# Sequence variants of a nanobody designed against bacterial holo-[acyl-carrier-protein] synthase

The starting design was a 119-residue nanobody (VHH) modelled against a largely helical surface of bacterial holo-[acyl-carrier-protein] synthase. All structures and binding outcomes described here were computed, and none was measured.

Target sequence: MIYGVGTDLIEIRRVERVLARYGERFARRILCEPELARFRRHRQPAAYLAKRFAAKEAFTKALGTGIHAPANWHGVWVHNLRSGKPVLDFSPALRELLEARGIGRSHLSLSDERELASATVVLEFDPGAAA

Starting binder sequence: QVQLQESGGGLVQAGGSLRLSCAASGYISSFLLVAWYRQAPGKEREFVAAIDDDGDTVYADSVKGRFTISRDNAKNTVYLQMNSLKPEDTAVYYCSALEYRGGRLYNYWGQGTQVTVSS

Folding the sequences together gives this model.
Amino acid sequence: MIYGVGTDLIEIRRVERVLARYGERFARRILCEPELARFRRHRQPAAYLAKRFAAKEAFTKALGTGIHAPANWHGVWVHNLRSGKPVLDFSPALRELLEARGIGRSHLSLSDERELASATVVLEFDPGAAA
Amino acid sequence: QVQLQESGGGLVQAGGSLRLSCAASGYISSFLLVAWYRQAPGKEREFVAAIDDDGDTVYADSVKGRFTISRDNAKNTVYLQMNSLKPEDTAVYYCSALEYRGGRLYNYWGQGTQVTVSS
């Protein structure tokens, strides 16, 4: 059973302009350390960052909290499987919150065109968790 | 819209101090980053210092140990304390802010304030 769904869009050019002004200082505010390590060597850093920004926005919309501790910029991050499939990972504090709300599974889809990055997040209840 | 207003610039002798202020017309609690930049005549604008919404700071190497950035959310103001000023610190100083609000990012510049350090 679905707990919530969230989606978000962001212009990659907007992220490019913020990066040009603030550099890695902006990226570090949004990205967790594993994401930041990949950002530093990525061929398309603005698109990479835009997808993570959108993913975290979409997640907090699906959760219904907005960006708010423990569901803040560093409480959730995107991890790529060997296949390249993006998945969400969570801080211990955020995992506790998700468990308390009966949320057992998350699904992430990312996409980009030259102009836009998009993300969709689906959160599912655990079978047998409290509603 | 948010407007940024710098103040506190002026003329000072080498070795002196100034405190710059960047006052915001909106809530600075929504600012992810506030930064100071400077531009000397005939030079490119260069980074000076930044502070994020968690209070973490970063400085250009040329100002470390002499300049301190801070923010006061209650007054909607970011400060740049400039000590041990040198003639090469002479520039127009600009405040810049990155606001996160309602899922969107907004960028702002102030008009700038002149700092002149005489020998």
């Amino acid at each position: 059973m679905i707990y919530g769904v969230g989606t978000d869009l962001i212009e990659i050019r907007r992220v490019e302009r913020v990066l040009a002004r603030y550099g890695e200082r902006f990226a570090r505010r949004i990205l967790c350390e594993p994401e930041l390590a990949r950002f530093r060597r990525h061929r398309q850093p603005a698109a990479y960052l835009a997808k993570r920004f959108a993913a975290k926005e979409a997640f907090t919309k699906a959760l219904g909290t907005g960006i708010h501790a423990p569901a803040n910029w560093h409480g959730v991050w995107v991890h790529n499987l060997r296949s390249g499939k993006p998945v969400l990972d969570f801080s211990p504090a955020l995992r506790e919150l998700l468990e308390a709300r009966g949320i057992g599974r998350s699904h992430l889809s990312l996409s980009d065109e030259r102009e836009l990055a998009s993300a969709t997040v689906v959160l599912e209840f655990d079978p047998g968790a409290a509603a | 819209q948010v407007q940024l207003q710098e103040s506190g610039g002026g003329l000072v002798q080498a070795g002196g101090s100034l405190r710059l202020s960047c006052a915001a017309s909106g809530y600075i609690s929504s600012f992810l980053l506030v930064a100071w930049y400077r531009q000397a005549p005939g030079k490119e604008r260069e980074f000076v210092a930044a502070i994020d919404d968690d209070g973490d700071t970063v400085y250009a190497d040329s100002v470390k140990g002499r300049f301190t950035i801070s923010r006061d959310n209650a007054k909607n103001t970011v400060y740049l304390q400039m000590n041990s000023l040198k003639p090469e610190d002479t520039a127009v100083y600009y405040c810049s802010a990155l606001e996160y609000r309602g899922g969107r990012l907004y960028n702002y510049w102030g008009q700038g304030t002149q700092v002149t350090v005489s020998s």

Residues were numbered sequentially along each chain, without an antibody numbering scheme. In CDR1, binder Leu33 lay against target Tyr22, Arg25 and Phe26, while in CDR2, binder Asp53 and Asp54 formed salt bridges with target Arg29. CDR3 ran from target Arg21 and Tyr22, across Val18 and Phe26, to a site where binder Tyr100 met target Phe53, Glu57, Ile67 and Trp73. The framework also took part, with binder Tyr37 and Trp109 against target Arg21 and binder Phe47 against target Arg25. Each variant was made from the best design so far and ranked against it.

## 1. Ser96→Trp

The Ser96→Trp variant was predicted to lose affinity. In CDR3, the serine had formed hydrogen bonds with target Arg21 and Tyr22, whereas the variant could not be placed reliably. Tryptophan lacks the hydroxyl and was probably too bulky for this site. Ser96 was retained.

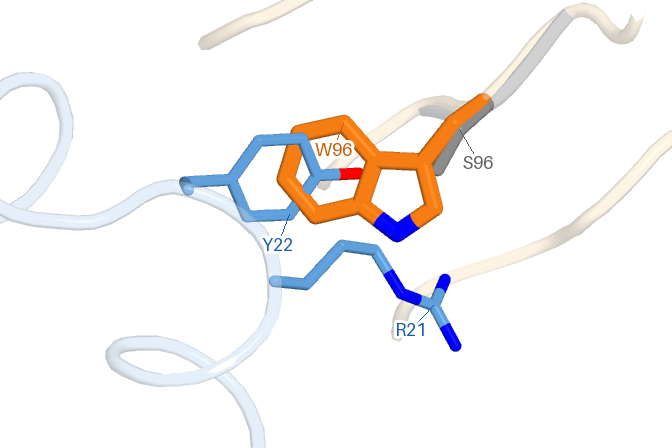
Binder Ser96→Trp, with the variant superposed on the earlier pose, showing the old side chain in gray, the new one in orange and target Arg21 and Tyr22 in blue. In every panel, a dashed line is a polar contact in that particular model; the text follows the consensus of the predictions, so the two can differ.

## 2. Asp53→Trp, Ser96→Ala and Asn107→Ala

After Asp53→Trp, Ser96→Ala and Asn107→Ala, the binder was expected to hold the target more loosely than the starting design did. Binder Asp53 had paired with target Arg29, binder Ser96 had hydrogen-bonded to target Arg21 and Tyr22, and Asn107 in CDR3 had rested against target Arg21. No dependable binding mode emerged, and the loss could not be assigned to any one mutation. None was kept.

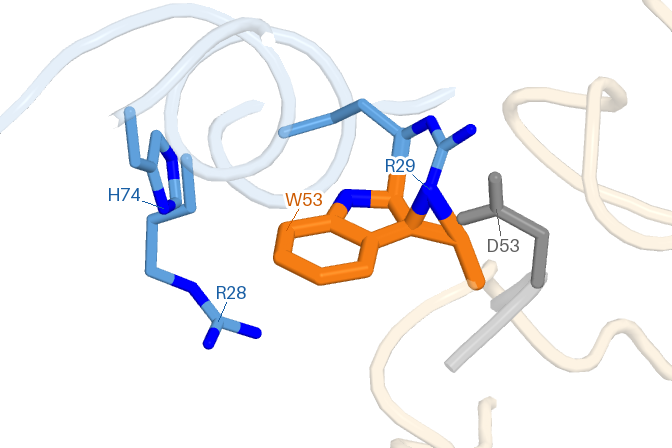
Binder Asp53→Trp with target Arg28, Arg29 and His74.

## 3. Leu32→Arg

Applied to the starting design, Leu32→Arg was predicted to be detrimental to binding. This CDR1 leucine had lain against target Arg29. The variant's placement was uncertain, but a positive charge plausibly suited this arginine-rich surface poorly. The mutation was dropped.

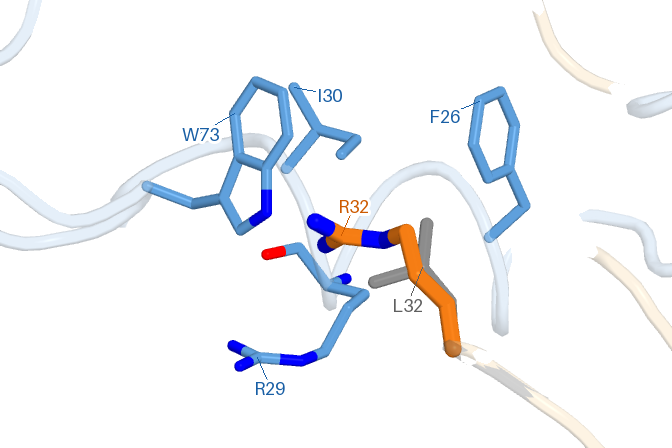
Binder Leu32→Arg, superposed on the earlier pose, with target Phe26, Arg29, Ile30 and Trp73.

## 4. Asp53→Ser

When mutated by Asp53→Ser, the binder was computed to bind less strongly. Serine removed the charge behind the salt bridge to target Arg29, and the resulting complex was poorly defined. The starting design appeared to depend on that attraction, and the aspartate stayed.

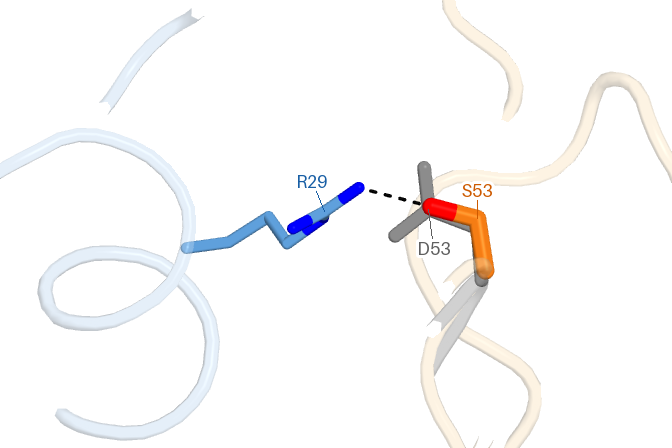
Binder Asp53→Ser with target Arg29.

## 5. Leu98→Val

With Leu98→Val, the modelled association with the target seemed to deteriorate. This CDR3 leucine had nestled among target Val18, Tyr22 and Phe26, with its backbone hydrogen-bonded to the tyrosine. No reliable contacts were obtained for valine, which is also hydrophobic but may have been too short to fill the patch. Leu98 was kept.

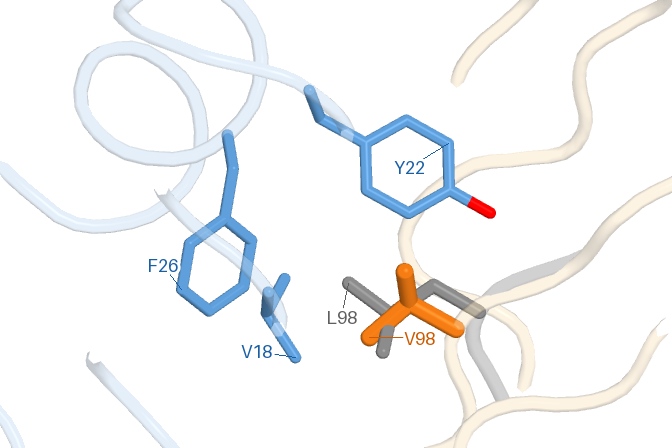
Binder Leu98→Val with target Val18, Tyr22 and Phe26.

## 6. Asp54→Trp

Following Asp54→Trp, predicted affinity decreased relative to the starting design. The mutation replaced a salt-bridge partner of target Arg29 with a large neutral ring, and the variant found no well-defined position. Either the lost charge or the added bulk could have been responsible. The starting design remained the best so far.

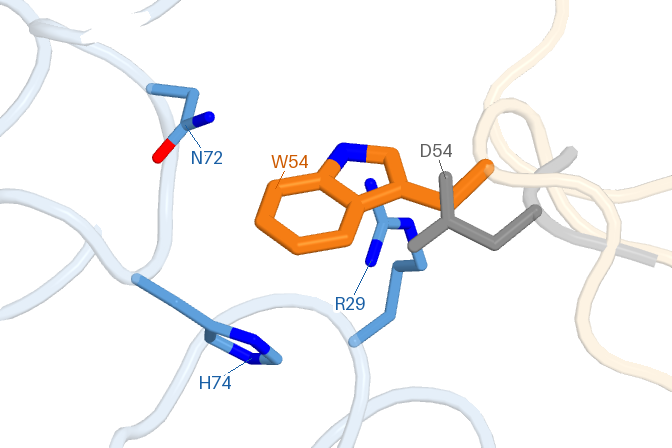
Binder Asp54→Trp with target Arg29, Asn72 and His74.

## 7. Val58→Asp

The Val58→Asp variant showed a large predicted gain in affinity. In CDR2, valine had simply leaned against target Arg25, whereas aspartate formed salt bridges with both Arg25 and Arg28 of the target. The gain probably came from placing a carboxylate within reach of neighbouring positive charges on the same helix. This variant became the best design so far.

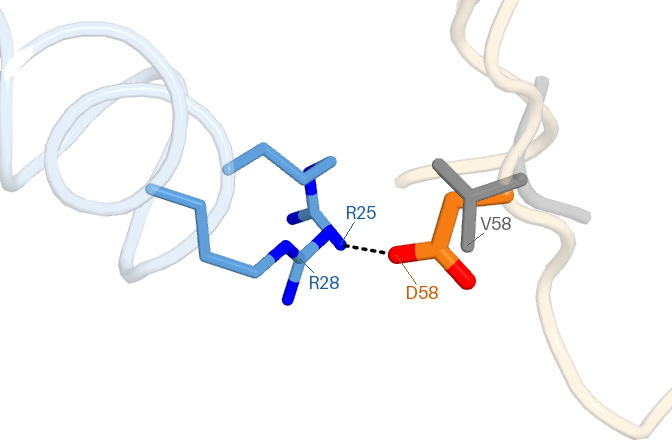
Binder Val58→Asp with target Arg25 and Arg28.

## 8. Leu98→Lys

After Leu98→Lys, the binder was predicted to hold the target far more loosely than the best design so far did. Leucine had covered target Val18, Tyr22 and Phe26, and the lysine variant gave no trustworthy complex. Burying a charge against these residues would be costly. Together with the valine result, this suggested a need for both hydrophobicity and adequate reach, and leucine was retained.

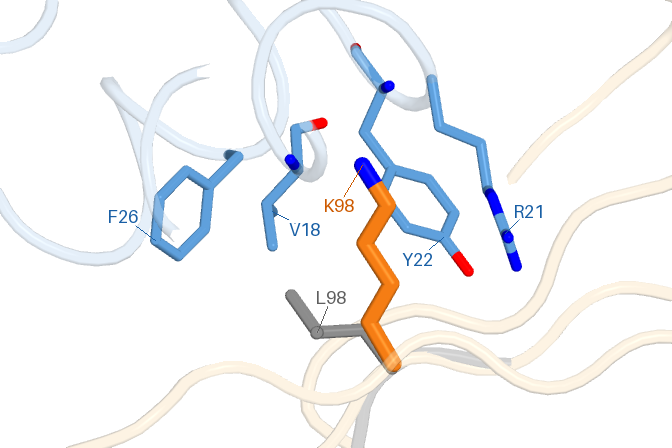
Binder Leu98→Lys, superposed on the earlier pose, with target Val18, Arg21, Tyr22 and Phe26.

## 9. Asp53→Trp

Applied alone, Asp53→Trp was predicted to be strongly detrimental to binding. The aspartate had both touched target Arg29 and paired with its charge, while the variant's binding mode was left unresolved. Tryptophan could not form that salt bridge and may also have crowded CDR2 against the target. It was not carried forward.

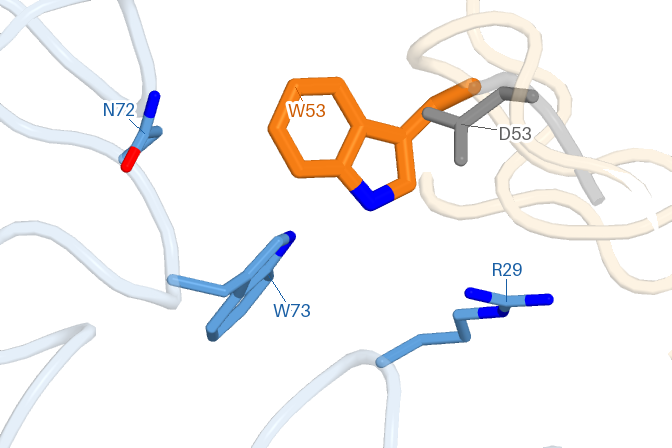
Binder Asp53→Trp with target Arg29, Asn72 and Trp73.

## 10. Leu33→Asp, Ala50→Asp and Asp53→Trp

When mutated by Leu33→Asp, Ala50→Asp and Asp53→Trp, the binder was expected to bind much less strongly. Binder Leu33 had covered target Tyr22, Arg25 and Phe26, Ala50 in CDR2 had only grazed target Arg25, and binder Asp53 had paired with target Arg29. The variant could not be positioned with confidence. A carboxylate at binder position 33 probably suited the aromatic rings poorly, but Asp53→Trp alone had already produced a large predicted loss, so the effect of the new aspartates remained unknown. All were discarded.

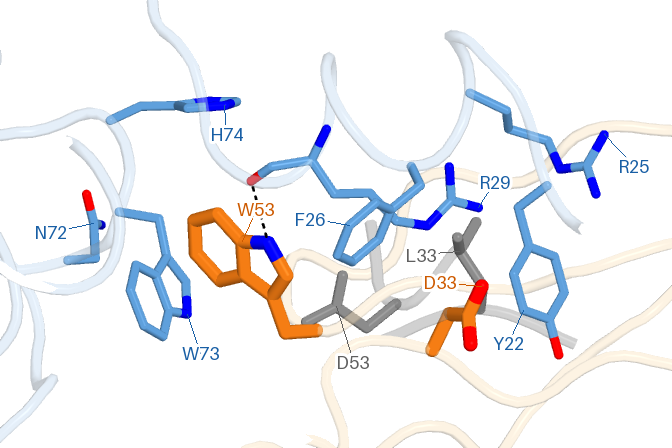
Binder Asp53→Trp and Leu33→Asp with target Tyr22, Arg25, Phe26, Arg29 and Asn72 to His74.

## 11. Asp53→Ser

With Asp53→Ser, now made alongside binder Asp58, the modelled association seemed to hold. A hydrogen bond replaced the salt bridge to target Arg29, and binder Leu33 gained contact with that arginine. The same mutation had been unfavourable in the starting design, so the salt bridges of binder Asp58 may have made this charge dispensable. That would also point to bulk as the main problem with tryptophan here. The best design so far kept Asp53.

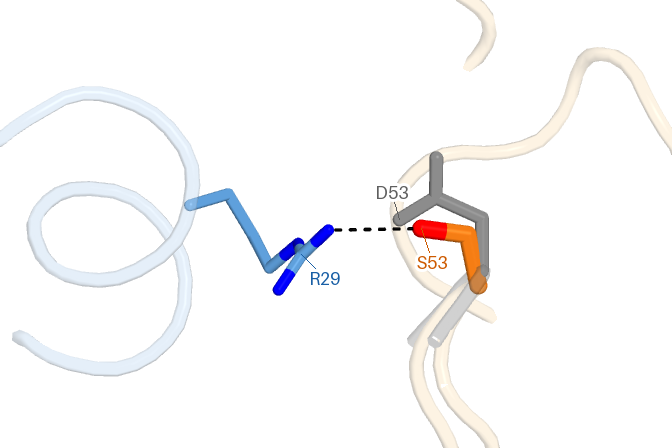
Binder Asp53→Ser with target Arg29.

## 12. Leu105→Val, Asn107→Ser and Tyr108→Lys

Following Leu105→Val, Asn107→Ser and Tyr108→Lys in CDR3, computed affinity decreased relative to the best design so far. Binder Val105 preserved the contacts with target Phe26 and Phe53 and added packing and a backbone hydrogen bond with target Arg14. Binder Ser107 stayed against target Arg21 and, like binder Ser96, gained packing against target Tyr22. However, binder Tyr108 had made a backbone hydrogen bond to target Arg21, which the lysine merely brushed.

That lost bond, or a positive charge near the arginine, may have outweighed the additions, although the contacts did not clearly explain the result. None of these mutations was kept.

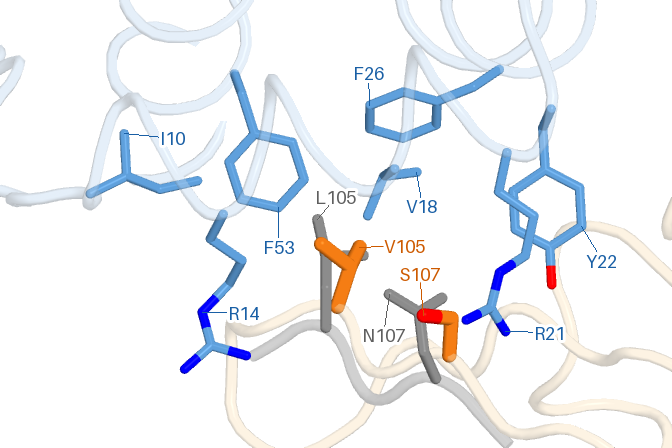
Binder Leu105→Val and Asn107→Ser with target Ile10, Arg14, Val18, Arg21, Tyr22, Phe26 and Phe53.

## 13. Gly103→Arg

Applied to the best design so far, Gly103→Arg was predicted to be beneficial for binding. The CDR3 glycine had scarcely reached target Phe53 and Glu57. Arginine lay along target Glu57 and Lys61, formed a salt bridge with the glutamate, and hydrogen-bonded to target Thr60 and the backbone of target Thr65. Its length and charge appeared to suit this polar site beyond the arginine-rich stretch. The mutation was carried forward with binder Asp58.

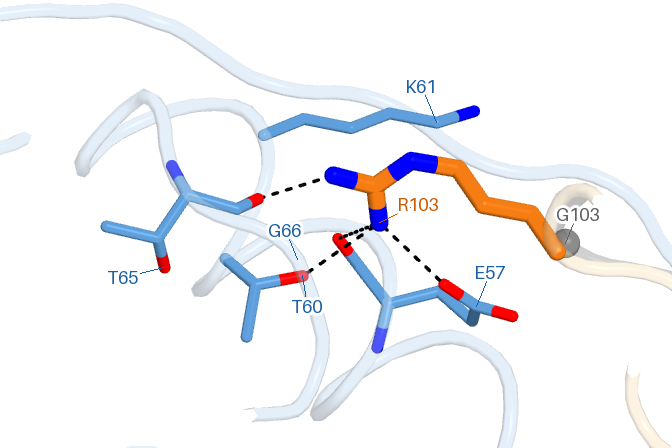
Binder Gly103→Arg with target Glu57, Thr60, Lys61, Thr65 and Gly66.

## 14. Leu33→Ile, Asp52→Ser and Thr57→Ile

After Leu33→Ile, Asp52→Ser and Thr57→Ile, the binder was predicted to hold the target more tightly than the best design so far did. Binder Ile33 kept the leucine's contacts with target Tyr22, Arg25 and Phe26. In CDR2, Ser52 touched target Arg29 more lightly than aspartate had, and binder position 57 made no persistent contact before or after.

Nearby, binder Asp54 settled against target Arg29, and binder Asp56 gained a salt bridge with target Arg28. The benefit may therefore have come indirectly from an adjustment of CDR2, although no single mutation could be credited. All three were carried forward.

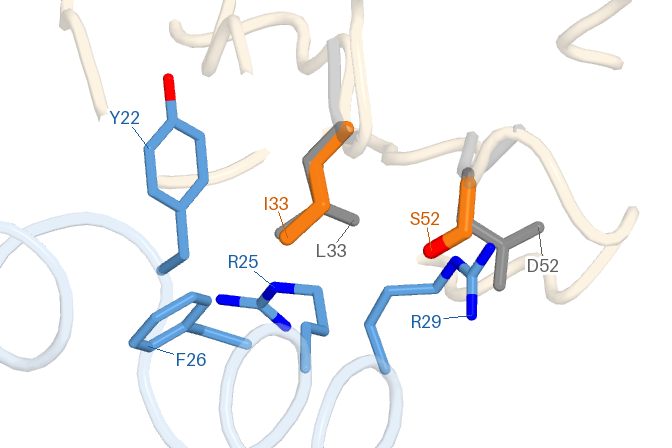
Binder Leu33→Ile and Asp52→Ser with target Tyr22, Arg25, Phe26 and Arg29.

## 15. Leu32→Arg

Applied to this updated binder, Leu32→Arg was predicted to be highly detrimental to binding. Leucine had made only glancing contact with target Arg29, Ile30 and Trp73. The variant adopted a different pose, in which the new arginine formed salt bridges with target Glu16 and Glu115 but lay near the like charge of target Arg13. As in variant 3, arginine probably fitted the original site poorly, and salt bridges made elsewhere did not appear to compensate. Leu32 was retained.

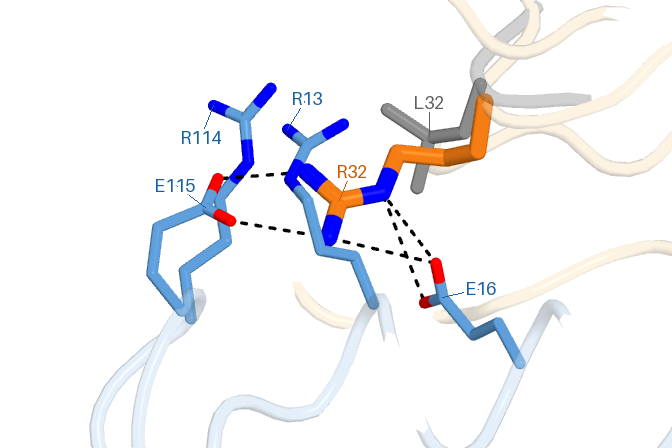
Binder Leu32→Arg, with the earlier binder superposed on the new pose, beside target Arg13, Glu16, Arg114 and Glu115.

## The best design and the preferences of the target

Variant 14 was the best overall, carrying Leu33→Ile, Asp52→Ser, Thr57→Ile, Val58→Asp and Gly103→Arg. Its predicted binding was far better than that of the starting design, and its interface was modelled with confidence.

Final binder sequence: QVQLQESGGGLVQAGGSLRLSCAASGYISSFLIVAWYRQAPGKEREFVAAISDDGDIDYADSVKGRFTISRDNAKNTVYLQMNSLKPEDTAVYYCSALEYRGRRLYNYWGQGTQVTVSS

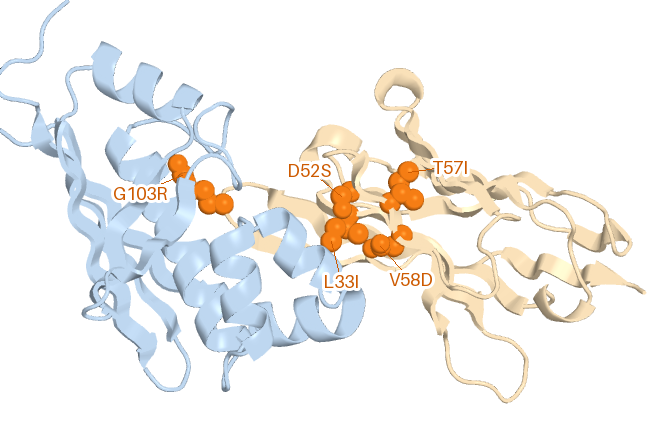
The final complex, with the target in pale blue, the binder in pale orange and the side chains that differ from the starting design as orange spheres.

The predictions favoured an acidic CDR2 facing target Arg25, Arg28 and Arg29. Aspartate at binder position 58 gave the largest gain, and aspartates at 53, 54 and 56 also engaged these arginines. Serine was tolerated at binder position 53 only once Asp58 was present.

Against target Val18, Tyr22, Phe26 and Phe53, the best models placed hydrophobic binder side chains: leucine at 98 and 105, isoleucine or leucine at 33, and tyrosine at 100, which was never varied. They also favoured a small hydrogen-bonding serine at binder position 96, beside target Arg21 and Tyr22, and an arginine at binder position 103 reaching target Glu57.

On the binder, the predictions disfavoured tryptophan at 53, 54 or 96, a shorter or charged side chain at 98, and arginine at 32. Charge helped where it met an opposite charge within the existing pose.